The target is a cystatin-like protein from Crotalus tigris.

Target sequence: MMHSQMPVRSLLCALLMLPLGMPQGLVELRLSDQGVQQAAAFAVQEYNDGRQDAPSFFKKLRVVYAQSPVNFPNVYHLTIALVQTACIKRPGTTMAYVKIQQCPLFPGQPQVNCYFKITSYHGDTMSLDVQMCLDSIDTNVQWTPEHRHL

Starting minibinder sequence: QFRRVSVITFEKLRLILRRLFSAGDIEEIIELLRSNGGPYFYFIVRDDDDDDDDDEILAAVVIFFLAVLAAREREREQ

A model of the two together, with the target as the first chain:
């Protein structure tokens, strides 16, 4: 019998029991939404900044899904498939998102699927609130703090 | 300004999920997640007061799972 029960109702109940204590309506966003695209670009930059162990940049393969709470439309829940590229990181330099997305793929590299919770503020400032990734690579990856001040 | 990294095994994830889900539902969630990657999650949050890590992990997993289900349904529709 293949009737695997989808846990959708249980997942909705879980959302209602979160520390906020209120029902959260989530709205699917179109991937063409400017806010989604801006948040995805920020997520890729944050991911690359955090993967100091990786010798080359990761690019977004696709946004798998994008959601926002009805009551907090400046908050983005993104699921993004990332893939490592052939563009080598240089010490002391950064690469713009647009250029990273033009990088050719590094052959044989698997997708990395990550969830990002991103809050957008006035003036196009964003913060990464949560990142959760499925990683098939060494569990000893460490994300070092960086001082990023203007 | 600093971020904390937490590595979460599927065993720990089962314990967290048991708070809200039946064993059958947990195994569906785990199977879906396992099909997309390796044996670990890692979890990054802003550096703060961390008494609610399990709640943040639970919320992230729930939202991630819902996103994957919605994407699968969209792929079956044209």
């Amino acid at each position: 019998m293949m009737h695997s029960q989808m846990p959708v109702r249980s997942l909705l109940c879980a959302l209602l029991m979160l520390p906020l204590g209120m029902p959260q309506g989530l709205v699917e966003l179109r991937l063409s939404d400017q806010g989604v695209q801006q948040a995805a670009a920020f997520a890729v930059q944050e991911y690359n900044d955090g993967r100091q162990d990786a010798p080359s940049f990761f690019k977004k393969l696709r946004v798998v899904y994008a959601q926002s709470p009805v009551n907090f439309p400046n908050v983005y829940h993104l699921t993004i498939a990332l893939v490592q590229t052939a563009c080598i990181k240089r010490p002391g330099t950064t690469m713009a998102y647009v250029k990273i997305q033009q990088c050719p793929l590094f052959p044989g590299q698997p997708q990395v699927n990550c969830y990002f919770k991103i809050t957008s503020y006035h003036g196009d400032t964003m913060s990464l609130d949560v990142q959760m990734c499925l990683d098939s690579i060494d569990t000893n990856v460490q994300w070092t703090p960086e001082h990023r001040h203007l | 300004q600093f971020r904390r990294v937490s590595v979460i095994t599927f065993e720990k994830l089962r314990l967290i999920l048991r708070r809200l889900f039946s064993a059958g539902d947990i195994e569906e969630i785990i199977e879906l997640l396992r099909s997309n990657g390796g044996p670990y999650f890692y979890f990054i949050v802003r550096d703060d007061d961390d008494d609610d890590d399990d709640d943040e992990i639970l919320a992230a997993v729930v939202i991630f799972f819902l996103a994957v289900l919605a994407a699968r349904e969209r792929e079956r529709e044209q």

All structures and effects described here are computational predictions, not measurements.

## Mutant 1

For p.Ala60Ser + p.Arg74Glu, the predicted effect on binding is unfavorable, and the starting design remains the template, the best design so far. In the binder's third helix, Ala60 rests against target Tyr115 and Arg74 forms a salt bridge with target Glu28. The mutant has no reliably modelled binding position. A hydroxyl at a nonpolar contact and an acid facing another acid are both plausible causes.

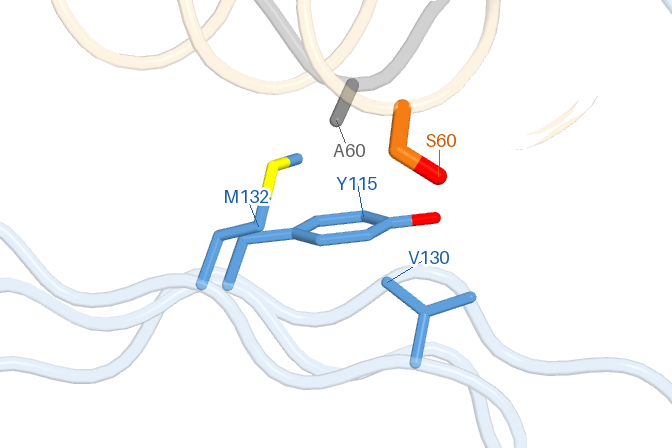
The site of p.Ala60Ser, with the old side chain in gray, the new one in orange, and target Tyr115, Val130 and Met132 in blue. Throughout, dashed lines are the polar contacts of just the one model drawn; the text follows the consensus of the predictions, so the two can differ.

## Mutant 2

Versus the template, p.Tyr42Phe + p.Ile63Leu is predicted to bind worse. Binder Tyr42, in the second strand, pairs its backbone with target Cys133 and packs against Cys133, Asp135 and Trp143. Binder Ile63, in the third helix, meets target His77 and Tyr115. Removing a hydroxyl and moving a branch point are conservative changes, yet the mutant cannot be placed with confidence, and neither mutation can be singled out.

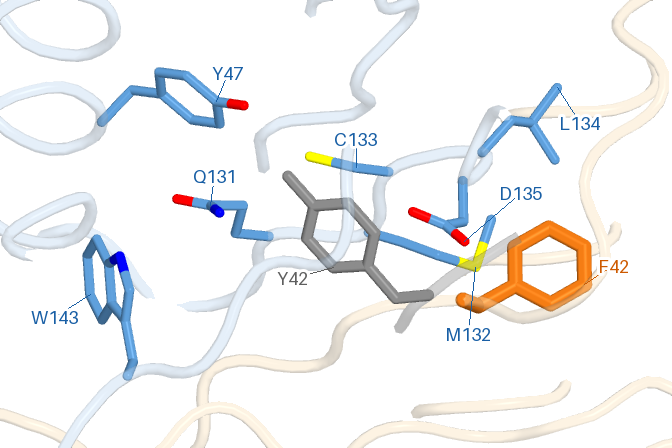
The site of p.Tyr42Phe, with target Cys133, Asp135 and Trp143.

## Mutant 3

Mutant p.Tyr42Leu + p.Arg46Leu — predicted effect: unfavorable for binding. Both mutations lie in the binder's second strand, where Arg46 donates a hydrogen bond to target Ser127 and forms a salt bridge with target Asp129. Leucine can do neither, which may explain why no dependable complex emerges, although the change at position 42 could also contribute.

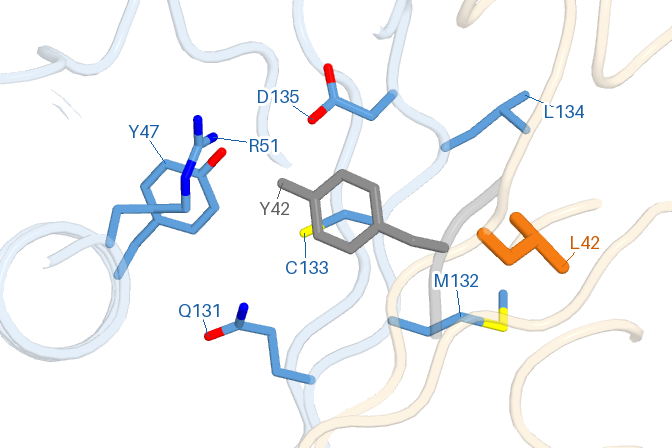
The site of p.Tyr42Leu, with target Cys133, Leu134 and Asp135.

## Mutant 4

The predicted effect of p.Leu20Val + p.Asn36Glu on binding is favorable, and this mutant becomes the template. Binder Leu20, in the first helix, lies against target Ala14 and Met17, whereas the shorter valine finds no lasting partner. In the second helix, binder Glu36 keeps the backbone hydrogen bond that asparagine makes to target Asn113. These contacts do not explain the gain, which may owe something to an accompanying shift in the binder's position.

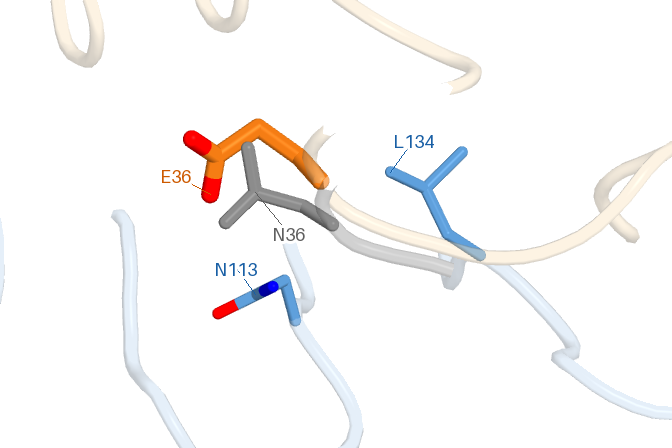
The site of p.Asn36Glu, with target Asn113 and Leu134.

## Mutant 5

Compared with the template, p.Phe41Tyr + p.Leu69Val is expected to bind worse. Binder Phe41, in the second strand, covers target Met132 and Leu134, but tyrosine retains only Leu134. Position 69, in the third helix, makes no consistent target contact with either side chain. The binder moves and gains contacts, including a salt bridge from its Glu56 to target Lys117, without making up the loss. The added hydroxyl may suit the nonpolar patch poorly, though its effect is not isolated.

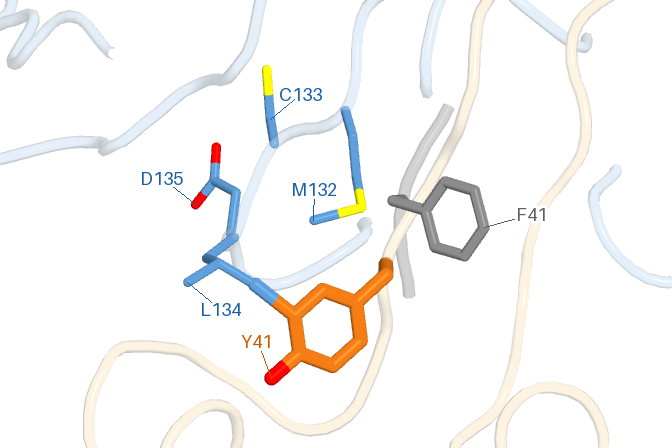
The site of p.Phe41Tyr, with target Met132 and Leu134.

## Mutant 6

Mutant p.Leu69Gly — predicted effect: unfavorable for binding. Neither residue engages the target steadily, and elsewhere binder Ile44 and Arg74 even gain packing against target Trp143 and Tyr65, respectively. The cause may lie within the binder: leucine favors a helix more than glycine or valine does, so it may help hold the third helix in shape.

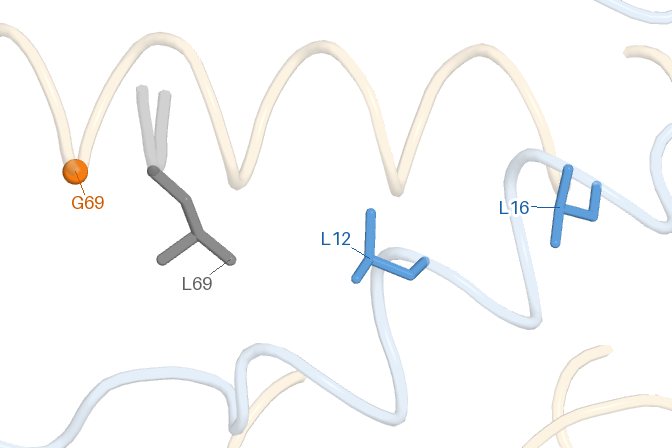
The site of p.Leu69Gly, with target Leu12 and Leu16.

## Mutant 7

For p.Arg46Lys, the predicted effect on binding is favorable, and the mutation is carried forward. In the current template, binder Arg46 pairs its backbone with target Asp129 and packs against it. Lysine preserves the positive charge near this acid but only grazes it in the model. The contacts therefore offer no clear reason for the improvement.

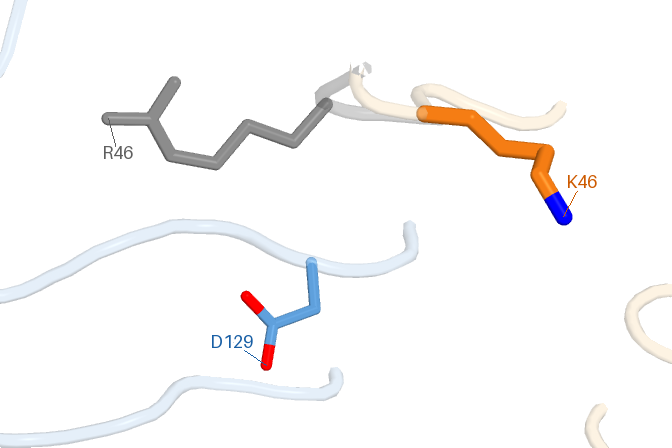
The site of p.Arg46Lys beside target Asp129, with the old binder superimposed on the new pose.

## Mutant 8

Against the template, p.Phe43Leu + p.Val61Trp is predicted to bind far worse. Binder Phe43, in the second strand, brushes target Gln131 and Met132, and Val61 packs on the same methionine from the third helix. The mutant's placement is uncertain. Tryptophan may crowd the space where helix and strand meet the target, or the loss of the phenyl ring may loosen the binder's own packing.

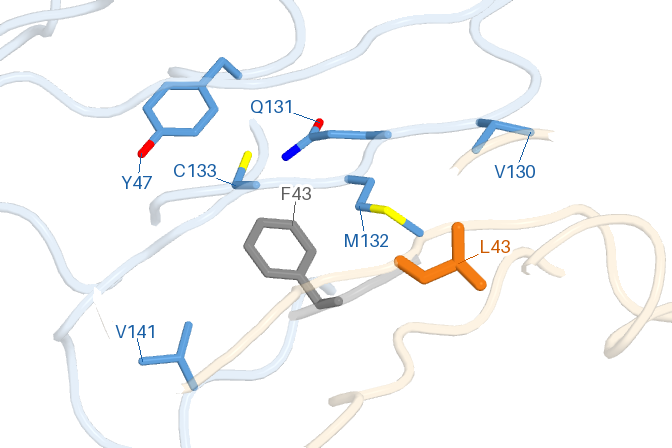
The site of p.Phe43Leu, with target Val130, Gln131 and Met132.

## Mutant 9

Mutant p.Arg3Asp — predicted effect: strongly unfavorable for binding. From the binder's first strand, Arg3 forms a salt bridge with target Glu46 and lies against target Leu128. Aspartate holds neither contact, and new packing of binder Lys46 against target Leu128 and Asp129 does not compensate. This single mutation suggests that the site needs a long, positively charged side chain to reach the glutamate.

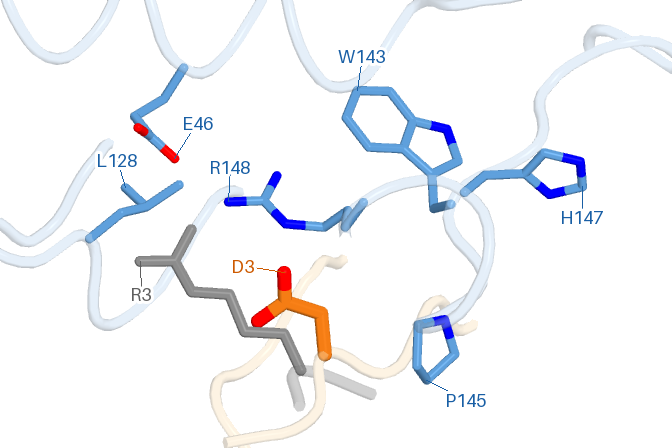
The site of p.Arg3Asp, with target Glu46 and Leu128.

## Mutant 10

The predicted effect of p.Tyr42Ile on binding is strongly favorable, making this the new template. By this stage, binder Tyr42 only skims target Met132 and Cys133. Isoleucine restores the backbone pairing with Cys133 and packs against target Trp143, while binder Tyr40 gains contact with target Ile137.

Isoleucine branches at its beta carbon, which favors an extended backbone and may steady the pairing of the strands. Phenylalanine and leucine lack that branch, although their poorer results came in an earlier template and alongside other mutations.

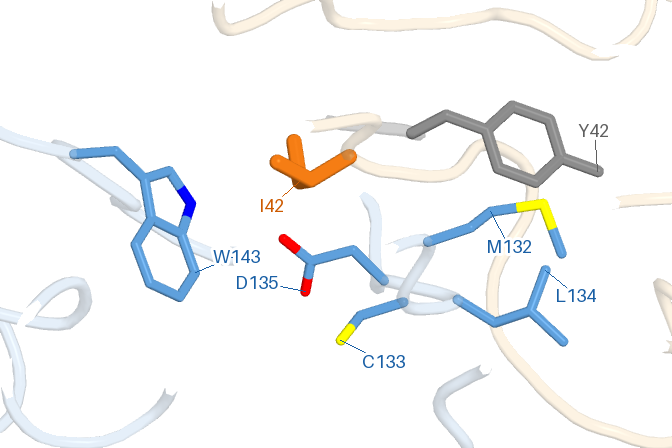
The site of p.Tyr42Ile, with target Met132, Cys133 and Trp143.

## Mutant 11

Versus the template, p.Ala70Pro + p.Glu73Asp is expected to bind far worse. In the third helix, binder Ala70 sits against target Tyr65, while Glu73 has no regular partner. Both replacements make only glancing contact with target Arg9. Some packing appears elsewhere, but binder Leu33 leaves target Leu134 and binder Glu36 loses its hydrogen bonds to target Asn113. Proline cannot donate a helical backbone hydrogen bond, so distortion of the helix is a likely cause, to which aspartate may add.

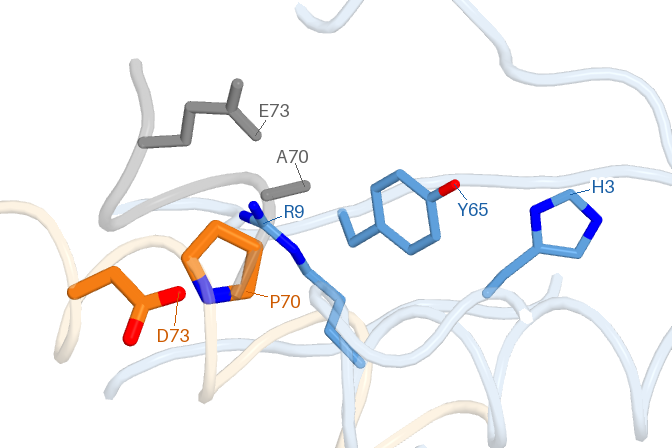
The sites of p.Ala70Pro + p.Glu73Asp, with target His3, Arg9 and Tyr65.

## Mutant 12

Mutant p.Arg3Gly + p.Gly38Val — predicted effect: strongly unfavorable for binding. Glycine at binder position 3 removes the side chain that reaches target Glu46 and Leu128. Binder Gly38, in the loop before the second strand, lightly touches target Leu134, Asp135 and Ser136. No trustworthy binding arrangement is found. The result agrees with a need for Arg3, but valine may also strain the loop.

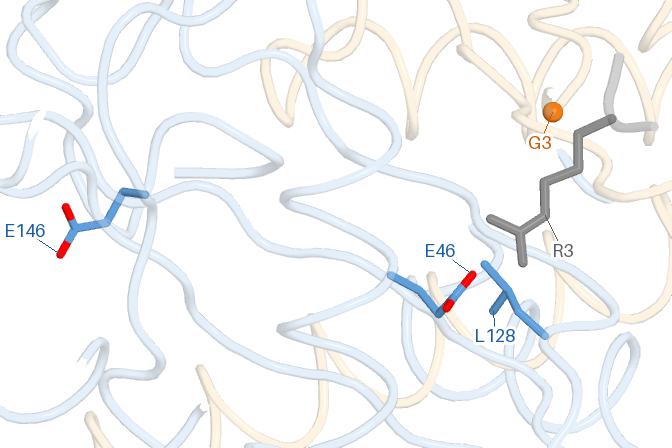
The site of p.Arg3Gly, with target Glu46, Leu128 and Glu146.

## Mutant 13

For p.Lys46Arg + p.Ala60Lys, the predicted effect on binding is strongly unfavorable. Binder Lys46 now makes both a backbone pairing and a salt bridge with target Asp129, and binder Ala60 nestles against target Tyr115 and Met132. The mutant complex is poorly defined. Arginine at 46 was compatible with earlier templates, though less favorable than lysine, so suspicion falls mainly on the long, charged side chain placed in alanine's small nonpolar site.

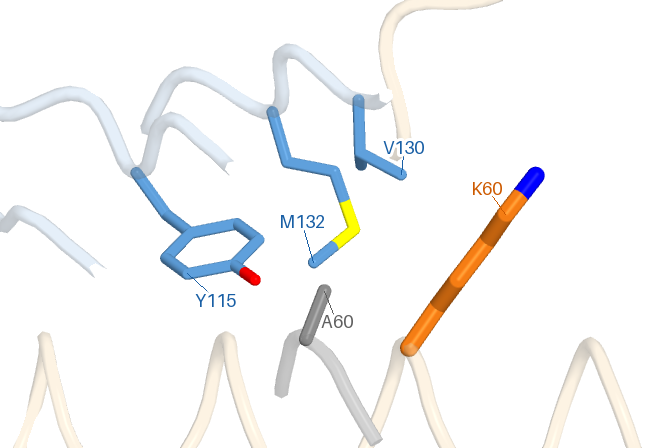
The site of p.Ala60Lys, with target Tyr115, Val130 and Met132.

## Mutant 14

Relative to the template, p.Phe41Val + p.Glu56Asp is predicted to bind better, and both mutations are retained. Binder Val41 covers target Met132 and Leu134, as phenylalanine does. In the third helix, binder Glu56 brushes target Lys117 and Val130, and aspartate only Val130.

The binder resettles, bringing its Glu28, Val45 and Ile63 against target Arg9, Val130 and Met22, respectively, while its Val61 and Leu66 leave target Met132 and Leu12. Nonpolar and beta-branched, valine may suit this strand better than either aromatic residue, but the gain belongs to the pair.

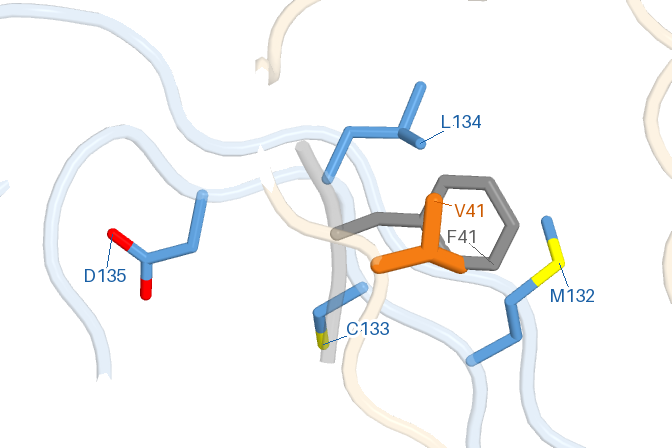
The site of p.Phe41Val, with target Met132 and Leu134.

## Mutant 15

Mutant p.Ser6Val — predicted effect: roughly neutral for binding. The template is kept. Position 6, in the binder's first strand, has no persistent target contact as either residue. The binder shifts, and its Phe64 gains target Cys114, while losses include the backbone pairing of binder Lys46 with target Asp129. Here a beta-branched residue brings no evident benefit, perhaps because it has no target surface to meet.

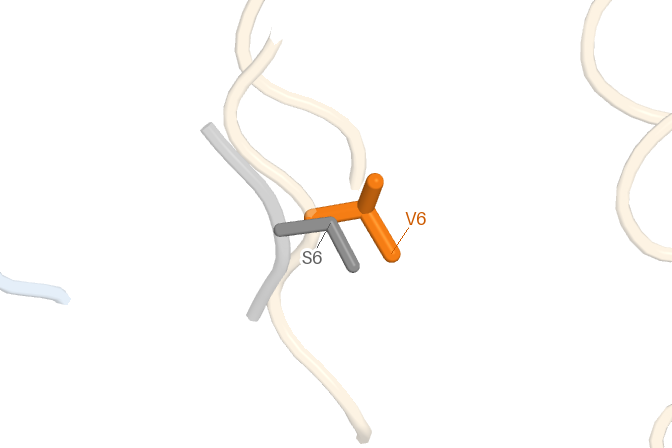
The site of p.Ser6Val, with no target residue near enough to be drawn.

## Mutant 16

The predicted effect of p.Pro39Gly + p.Ala67Gln on binding is about neutral, so neither mutation is adopted. Binder loop residue Pro39 packs on target Ser136, whereas glycine pairs its backbone with target Asp135. In the third helix, glutamine keeps alanine's contact with target Tyr65 and adds hydrogen bonds to the target's Gln67 and Thr79 and to the backbone of its His77 and Thr79.

As the binder shifts, its Val41 loses target Leu134, its Glu28 loses target Arg9, and its Ile63 trades target Met22 for Leu26. Lost packing and the cost of stripping water from polar groups may offset the new bonds.

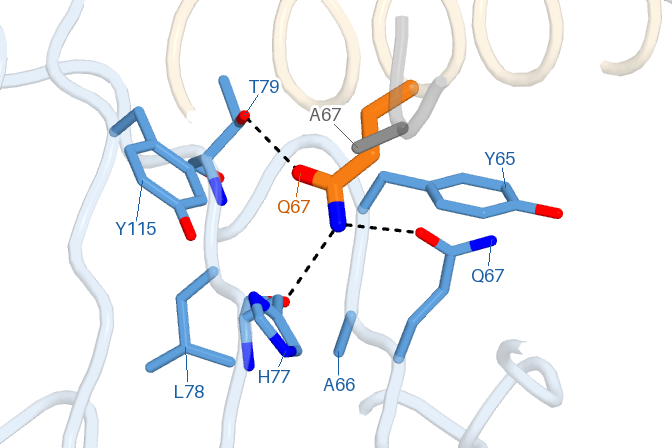
The site of p.Ala67Gln, with target Tyr65, Gln67, His77 and Thr79.

## Mutant 17

Versus the template, p.Gly38Val + p.Ala67Gln is predicted to bind far worse. Binder Gln67 makes the same hydrogen bonds as in the previous mutant, and binder Val38 packs against target Leu134. However, the binder moves, its Glu36 loses its bonds to target Asn113, and its Arg3 leaves target Leu128. Since the glutamine is tolerated alongside p.Pro39Gly, valine is the likelier cause. The loop may need a conformation that glycine adopts easily and valine resists.

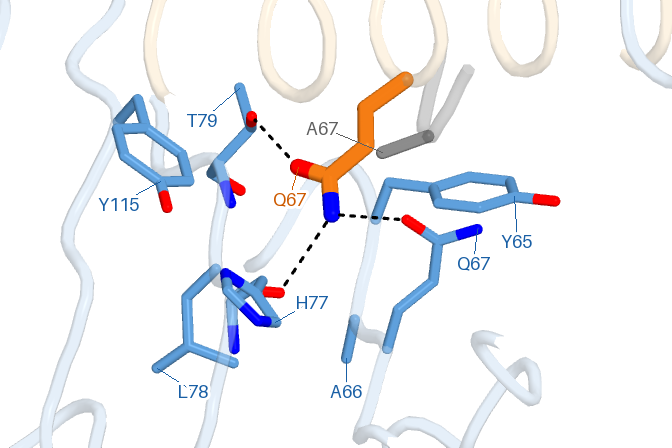
The site of p.Ala67Gln, with target Tyr65, Gln67, His77 and Thr79.

## Mutant 18

Mutant p.Ala67Tyr — predicted effect: strongly unfavorable for binding. Binder Ala67 fits against target Tyr65, but with tyrosine in its place the binder has no convincing docked position. Because flexible glutamine can be accommodated, the difficulty is probably the bulk and rigidity of the ring, which may hold the helix away from the target's sheet.

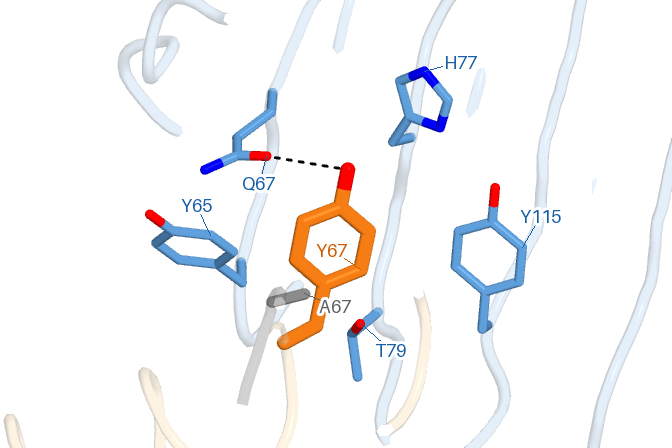
The site of p.Ala67Tyr, with target Tyr65, Gln67, His77 and Thr79.

## Mutant 19

For p.Gly38Val + p.Val62Arg, the predicted effect on binding is strongly unfavorable. Binder Gly38 lightly touches target residues 134 to 136, and Val62, in the third helix, has no stable target contact. The mutant cannot be positioned reliably. Arginine may be unwelcome near the target's leucine-rich segment, but every mutant carrying Val38 fares far worse, so the loop mutation could be enough.

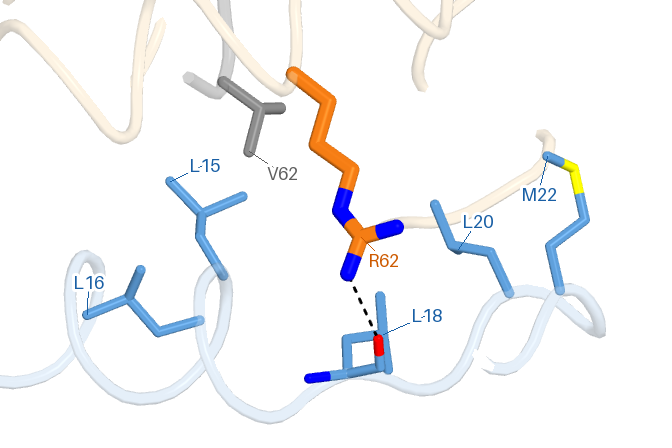
The site of p.Val62Arg, with target Leu15, Leu16, Leu18, Leu20 and Met22.

## The resulting design

The best design is mutant 14, which carries p.Leu20Val + p.Asn36Glu + p.Phe41Val + p.Tyr42Ile + p.Arg46Lys + p.Glu56Asp. Its interface is modelled with confidence, and it is predicted to bind far better than the starting design.

Final sequence: QFRRVSVITFEKLRLILRRVFSAGDIEEIIELLRSEGGPYVIFIVKDDDDDDDDDDILAAVVIFFLAVLAAREREREQ

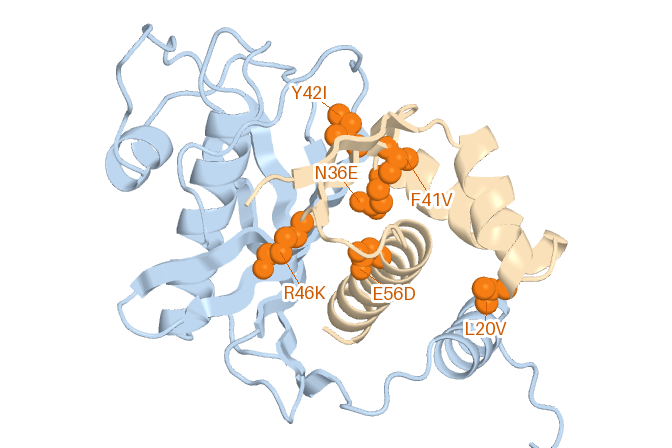
The final complex, with the target in pale blue, the binder in pale orange, and side chains that differ from the start as orange spheres.

## What the target asks of a binder

The predictions favor a binder that lays a strand alongside the target's own, pairing the backbones of binder residues 40, 42, 44 and 46 with target Asp135, Cys133, Gln131 and Asp129. Beta-branched nonpolar side chains suit the middle of this strand. The clearest case is Ile42 against target Trp143, with less direct support for Val41 over target Met132 and Leu134.

Beside the strand, the models favor a helix lying close to the target's sheet. Binder Ile63 and Phe64 supply nonpolar bulk around target Tyr115, while the alanines at 60, 67 and 70 allow a close approach. Around this core, positive side chains meet target acids: binder Arg3 with Glu46, Lys46 with Asp129, and Arg74 with Glu28. Binder Glu36 adds hydrogen bonding to target Asn113.

The predictions argue most directly against an acid at binder position 3, an aromatic ring at 67 and glycine at 69. Evidence from paired mutations also discourages valine at 38, lysine at 60, tryptophan at 61 and proline at 70. Extra hydrogen bonds are not enough in themselves, and the favored designs preserve the strand pairing, the close fit of the helix and the complementary charges together.